Substitutions in a minibinder against small acid-soluble spore protein H

A glutamate near the N-terminus of the target, small acid-soluble spore protein H (Minor) from Alicyclobacillaceae, stood out as the only charged residue in the helical part of the binding site. All structures and effects on binding described here were computed rather than measured.

Target sequence: MSTESKLREVTDSGQTVNITLSNNKPHLSDGEGVQVVTGRIVSTNSPDVVQVQQTDGAPVPVPVSRILIIE

Starting binder, 77 residues: SRLRRLVREVARRVLEAGDRDEFLRSGGEESPPGRSIAKQVLEAVRRKMPNVSEREVFTFAGEYLAEVAREARRRAQ

The predicted pose of the binder on its target:
């Protein structure tokens, strides 16, 4: 299943997921790899941004373009 | 191959999230931007498949990035 299809599925279901996000500093050689956010994905007014209602944290806006894996 | 498909999808998204033009100017998959993309791909893929071979992931990511670079060169002609 593609990441795009998975995003739609979990947004519709409201299930809690682990989201792996890119770190877009490709010129750095270390450290900043990927980030993980855990929560429920909620649509926003923009198709390019979702909100993640974190299990243990404040809601955070996440650009769709940063999403690498949803599980 | 399930791993190849996963690696290629993740690499596509890392490239889309980052500076595609910087990668294309840099001389390809062996450049510092290309290696950085491959490292992100490895880290992300290992979140889903913890026991994957680093060598296989870099091989598949490198193949994809080389394809992207070749296609960009063809379009610039």
């Amino acid at each position: 299943m593609s990441t795009e299809s998975k995003l739609r599925e979990v947004t519709d279901s409201g299930q809690t997921v682990n989201i792996t996000l890119s770190n877009n500093k490709p010129h750095l050689s270390d450290g900043e790899g990927v980030q993980v956010v855990t929560g429920r994905i909620v649509s926003t007014n923009s198709p390019d941004v979702v909100q993640v209602q974190q299990t243990d944290g404040a809601p955070v806006p996440v650009p769709v373009s940063r999403i690498l894996i949803i599980e | 191959s399930r791993l190849r498909r996963l690696v290629r999808e993740v690499a596509r998204r890392v490239l889309e999230a980052g500076d595609r033009d910087e990668f294309l100017r840099s001389g390809g998959e062996e450049s510092p931007p290309g290696r950085s993309i491959a490292k992100q791909v490895l880290e992300a893929v290992r979140r889903k498949m913890p026991n994957v071979s680093e060598r296989e992931v870099f091989t598949f990511a490198g193949e994809y990035l080389a394809e992207v670079a070749r296609e960009a060169r063809r379009r610039a002609q």

That glutamate, target E4, formed salt bridges with R12 and R13 on binder helix 1. Binder helices 1 and 3 both touched a hydrophobic patch at target L68 and I69, and helix 3 also lay against target G33, V34 and V36. Each mutant was compared with the parent, meaning the best design up to that point. Substitutions always refer to the binder.

1. In the predictions, E9Q appeared to be neutral. Binder E9 had hydrogen-bonded to the backbone and side chain of target T3 while sitting near the like charge of target E4. Glutamine removed that charge but made no lasting contact, and binder R47 gained a hydrogen bond to target T20. The gains and losses may have cancelled, and the parent was kept.

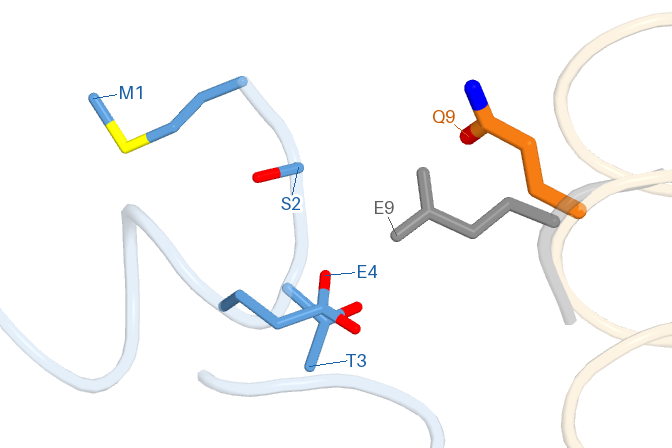
E9Q beside target M1, S2, T3 and E4, with the old side chain gray, the new one orange and target residues blue. Throughout, dashed lines are the polar contacts of just the one model drawn; the text counts only contacts that most of the models share.

2. The substitutions were R13E/Q40R/A44E/A76R, and the binder's predicted hold on the target was much looser. The mutant could not be placed reliably and was dropped. R13E put a negative charge where arginine had paired with target E4, while A44E put another against hydrophobic target L68. Either could have been costly, as could disturbing the hydrogen bond from binder Q40 to the target N23 backbone.

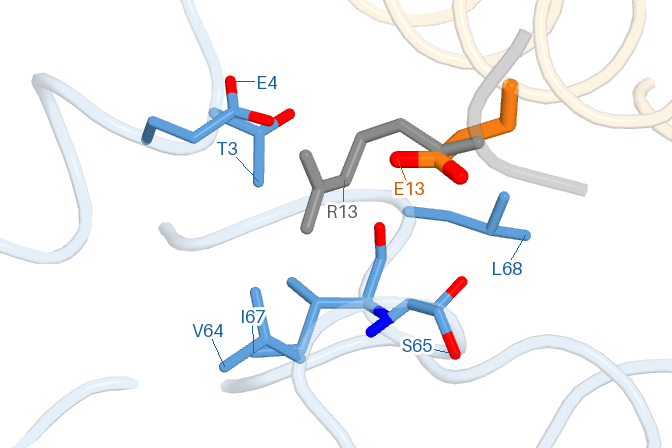
R13E with target T3, E4, V64, I67 and L68.

3. The R13F change was predicted to hurt binding severely, and it was rejected. Besides its salt bridge, binder R13 had rested against target T3 and L68 and hydrogen-bonded to the backbone of target V64 and I67. Phenylalanine offered hydrophobic surface but no charge or side-chain donors, which probably explained why no dependable binding mode emerged.

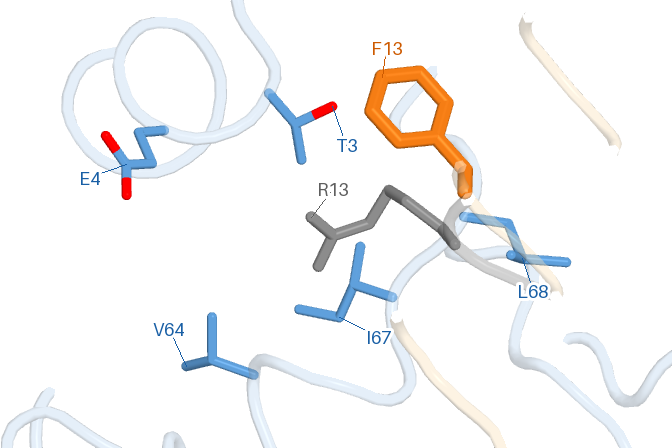
R13F among target T3, E4, V64, I67 and L68.

4. As modelled, R13Y appeared to compromise binding heavily, again leaving the complex ill-defined. The tyrosine hydroxyl could donate a hydrogen bond, but it seemed a poor replacement for a guanidinium group that engaged both target E4 and the target backbone. Arginine was retained.

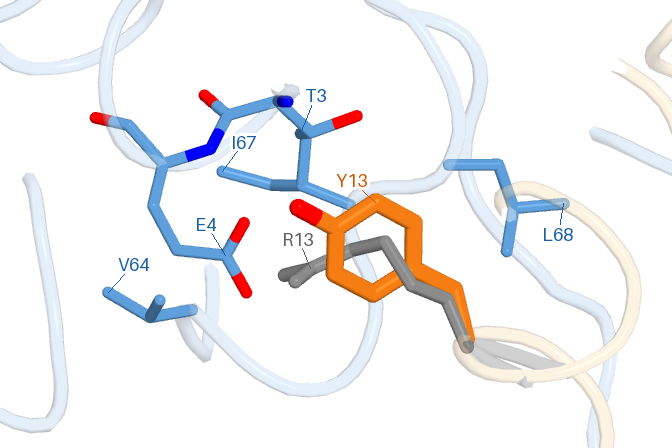
R13Y laid onto the parent's pose, with target T3, E4, V64, I67 and L68.

5. With E9D/A17S/E43R/A44E, the predicted hold was much looser, and the parent stayed. Binder E43 had lain against target G33 and V34, bonding to the backbone of the latter, and binder A44 had touched target L68. Forcing a carboxylate against that leucine was a plausible penalty, but the new contacts were uncertain and no substitution could be singled out.

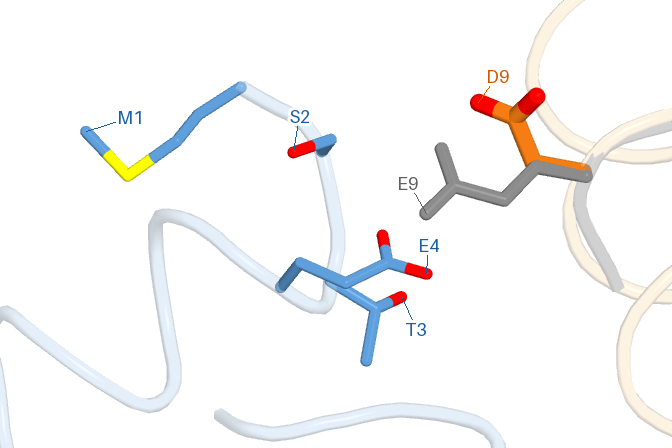
E9D superimposed on the parent's pose, near target M1, S2, T3 and E4.

6. The E16Y change was predicted to help binding greatly. Binder E16 had made no persistent contact, whereas tyrosine settled against target S65. The ring may have extended the interface along helix 1, and removing a negative charge in the vicinity of target E4 may also have contributed. Binder Q40 lost its hydrogen bond to the target N23 backbone. This mutant became the parent.

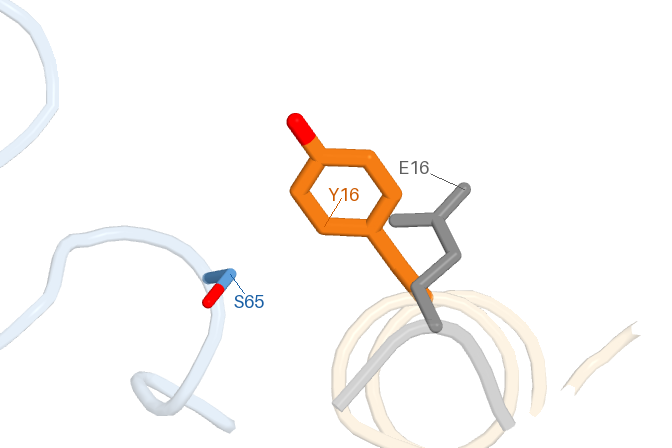
E16Y next to target S65.

7. In the calculations, R13E/S26T/Q40R/E43R appeared to compromise binding severely. No reliable complex was obtained, and the set was discarded. Charge reversal opposite target E4 was a likely contributor, given the single substitutions at binder R13. However, binder Q40, now bonded to target S22, and binder E43, against target G33 and V34, had also been replaced.

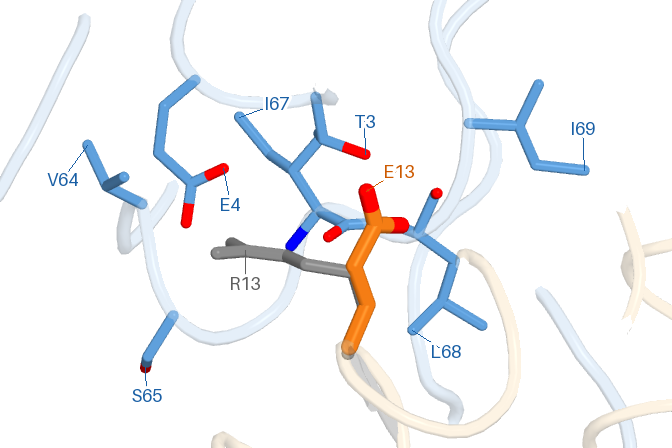
R13E laid onto the parent's pose, with target T3, E4, V64, I67 and L68.

8. The substitution was Q40P, and the computed hold was much looser, with the binder's placement left uncertain. Proline could not reproduce the glutamine's hydrogen bond to target S22. Lacking a backbone amide hydrogen, it may also have distorted binder helix 3. It was not kept.

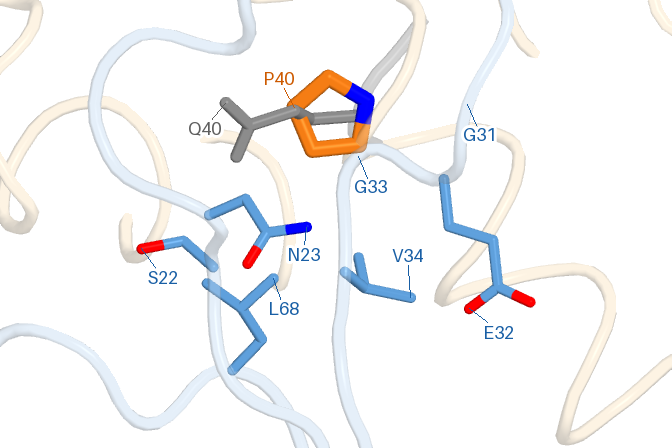
Q40P with target S22, N23, G33, V34 and L68.

9. The Q40L change was predicted to help binding. Leucine gave up the hydrogen bond to target S22 and nestled against target G33, where the absence of a side chain left backbone surface to cover. The bond thus seemed dispensable, suggesting that proline had suffered from its shape or its effect on the helix. Q40L was carried forward with E16Y.

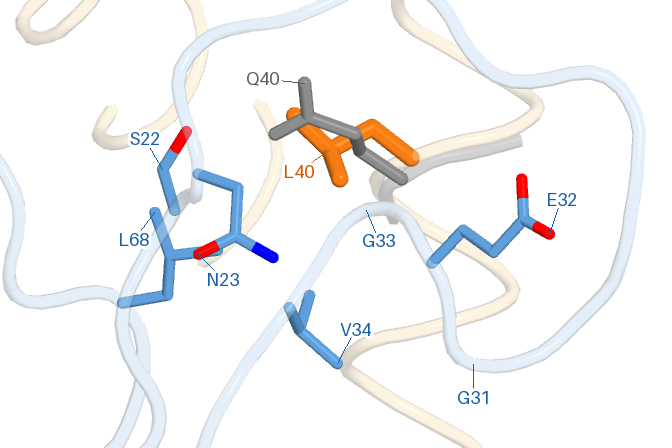
Q40L with target S22, N23, G33, V34 and L68.

10. As modelled, V10Y appeared to compromise binding heavily. Binder V10 had made hydrophobic contact with target I69, while the mutant had no well-defined position on the target. The much larger tyrosine probably did not fit the space that valine had filled, and valine was retained.

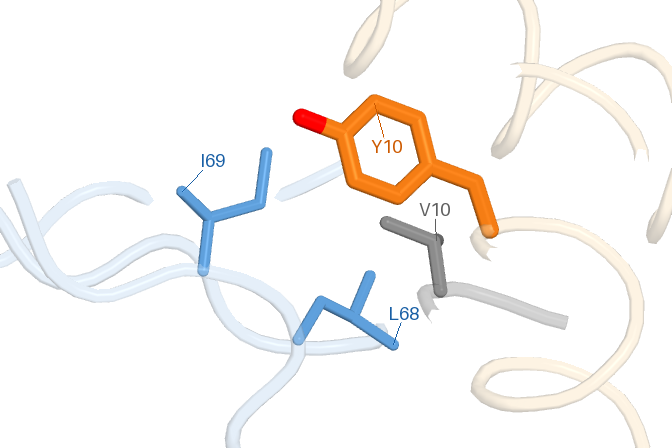
V10Y beside target L68 and I69.

11. With R46K, the predicted hold was neither tighter nor looser. Neither residue made a sustained contact with the target, and the positive charge was conserved, so the interface presumably saw little difference. The parent was unchanged.

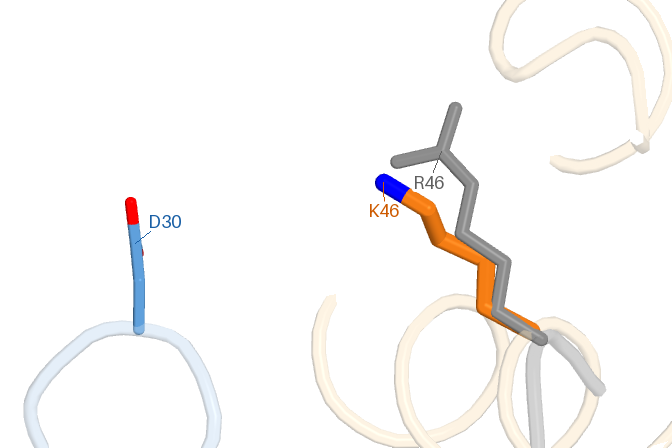
R46K shown with target D30.

12. The R13L/K39I/L40S/R47L change was predicted to hurt binding severely, and no trustworthy arrangement was found. It removed the charged group of binder R13, shrank the residue covering target G33, and replaced binder R47, which had lain along target V34 and V36. The loss of R13 might have sufficed, although its share was not isolated. The set was dropped.

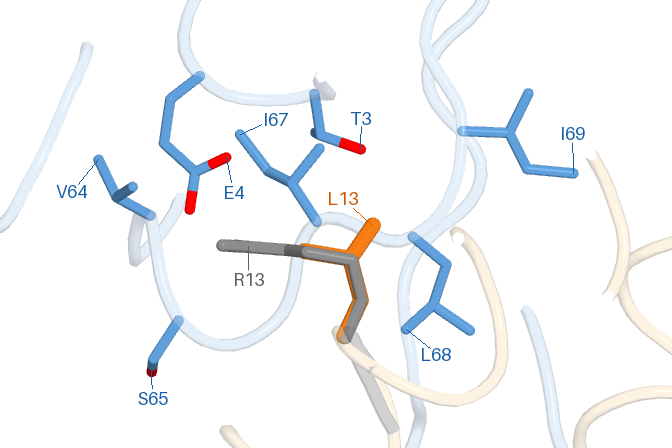
R13L superimposed on the parent's pose, with target T3, E4, V64, I67 and L68.

13. In the predictions, L6F/P33V/R47T/K48V appeared to boost binding. Binder F6 reached target I69, where leucine had made no stable contact. Binder T47 lost the arginine's contact with target V34 but kept that with V36, and it both touched and hydrogen-bonded to target T20. Binder V48 lay against target I69 and E71, as lysine had, and binder position 33 remained out of steady contact. Better hydrophobic cover of target I69 and the new hydrogen bond were both plausible causes, but their effects were not separated. All four substitutions entered the parent.

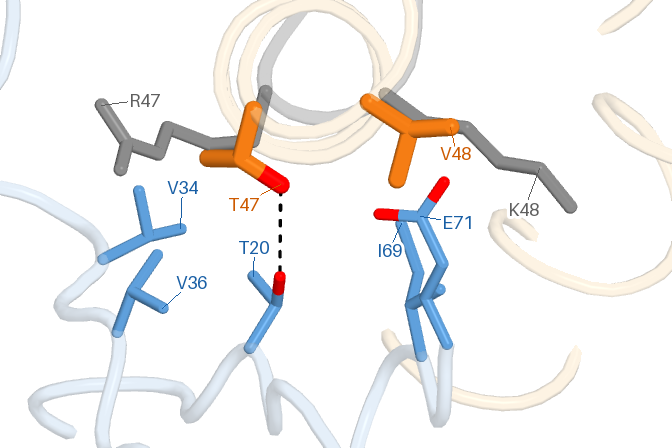
R47T/K48V with target T20, V34, V36, I69 and E71.

14. The substitutions were V10W/R13I/L40Y/E43H, and the computed hold was much looser. The mutant, which could not be positioned with confidence, was rejected. It combined two suspected liabilities, a large ring facing target I69 and the loss of the arginine paired with target E4. The effects of L40Y and E43H, opposite target G33 and V34, could not be judged separately.

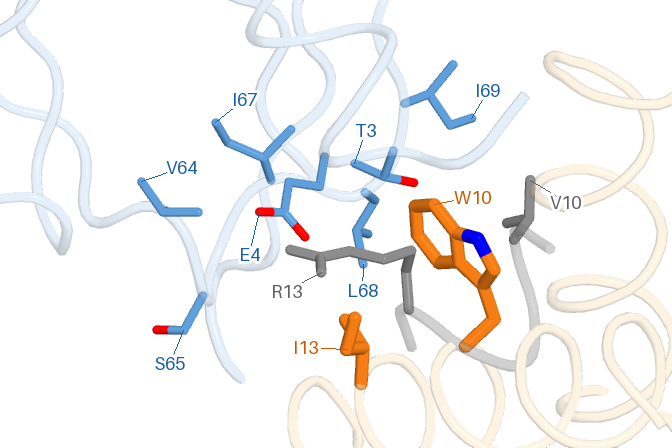
V10W/R13I with target T3, E4, V64, I67, L68 and I69.

15. The S36F change was predicted to hurt binding greatly. Binder S36 had only grazed target P26 and H27. With phenylalanine the binder shifted, the ring merely brushed target L21, and binder E43 lost its hydrogen bond to the target G33 backbone while moving away from the like charge of target D30. The added bulk may have displaced helix 3, and serine was kept.

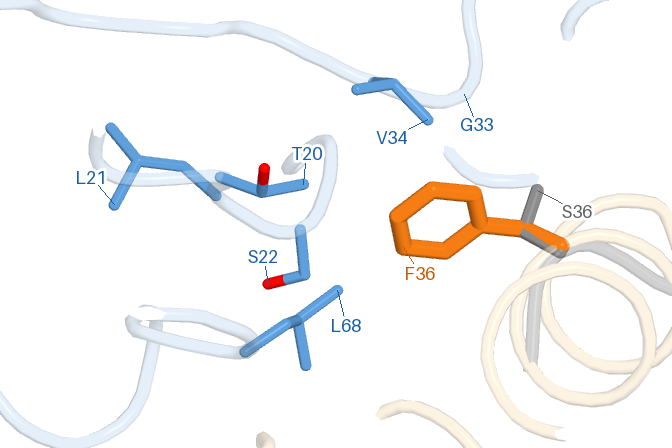
S36F with the parent laid onto the mutant's pose, showing target T20, L21, S22, G33, V34 and L68.

16. In the calculations, A44F appeared to compromise binding severely, yielding no credible complex. Binder A44 had made only light contact with target T20, V34, L68 and I69. Those neighbors probably enclosed a space too small for a phenyl ring, however suitable its hydrophobicity. Alanine stayed.

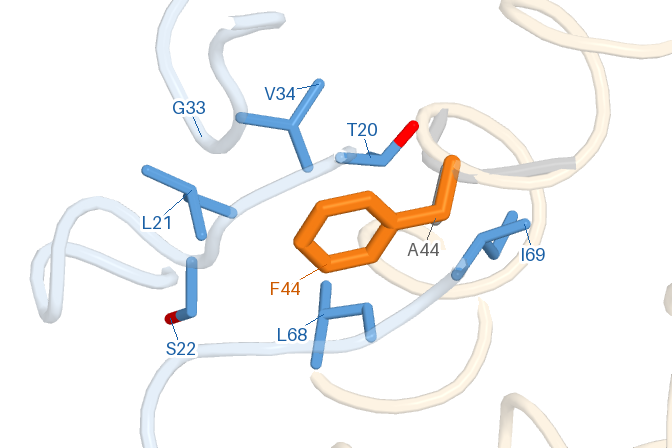
A44F laid onto the parent's pose, among target T20, V34, L68 and I69.

17. With the reversion Y16E, the predicted hold was neither tighter nor looser, and tyrosine was retained. The contact with target S65 disappeared, and the glutamate sat near the like charge of target E4. These contacts did not explain the result, which contrasted with the large predicted gain from E16Y. The substitutions adopted since then may have made the tyrosine less important.

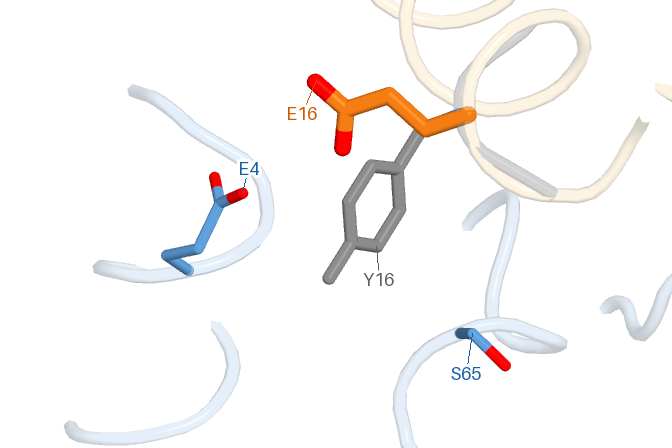
Y16E with target E4 and S65.

18. The E9D change was predicted to hurt binding, and it was not adopted. Like glutamate, aspartate hydrogen-bonded to the backbone and side chain of target T3 and lay close to target E4. The contacts therefore did not account for the loss, although the shorter side chain may have made them with poorer geometry.

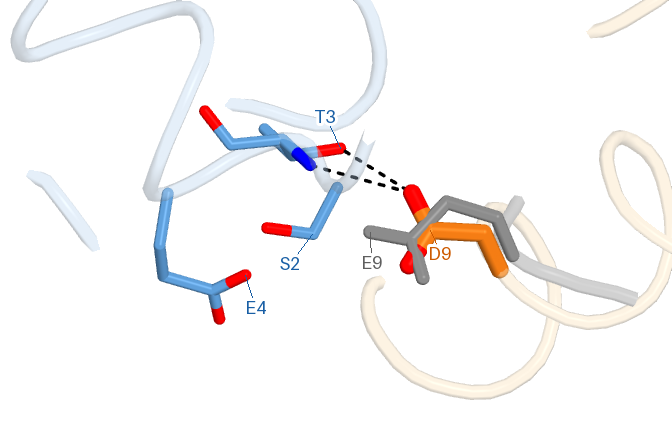
E9D beside target S2, T3 and E4.

The best design overall was mutant 13, which carried L6F/E16Y/P33V/Q40L/R47T/K48V relative to the starting binder. It was predicted to bind far better than the start, and its interface was modelled with confidence.

Final sequence: SRLRRFVREVARRVLYAGDRDEFLRSGGEESPVGRSIAKLVLEAVRTVMPNVSEREVFTFAGEYLAEVAREARRRAQ

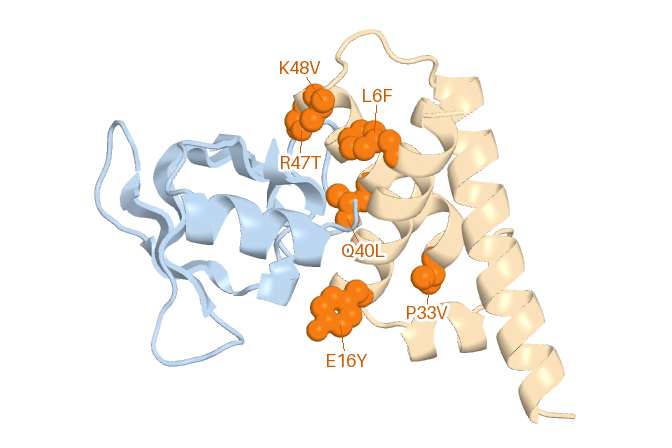
The final complex, with the target pale blue, the binder pale orange and side chains that differ from the start as orange spheres.

On binder helix 1, the predictions most clearly favored arginine at position 13, pairing with target E4 alongside binder R12 and bonding to the backbone of target V64 and I67. Every mutant lacking it fared far worse, although only aromatic replacements were tested alone. Hydrophobic binder residues F6, V10 and V14 covered target L68 and I69. Glutamate or glutamine was preferred to aspartate at binder position 9, while the benefit of binder Y16 depended on the surrounding sequence.

On binder helix 3, the predictions favored leucine at position 40, against target G33 and V34. Binder T47, facing target T20 and V36, and binder V48, facing target I69, were supported only as part of a set with L6F and P33V. In the final model, binder K39 also paired with target D30, and binder E43 bonded to the target G33 backbone. The predictions argued against proline at binder position 40 and large aromatic rings at binder positions 10, 36 and 44, where the compact valine, serine and alanine were favored.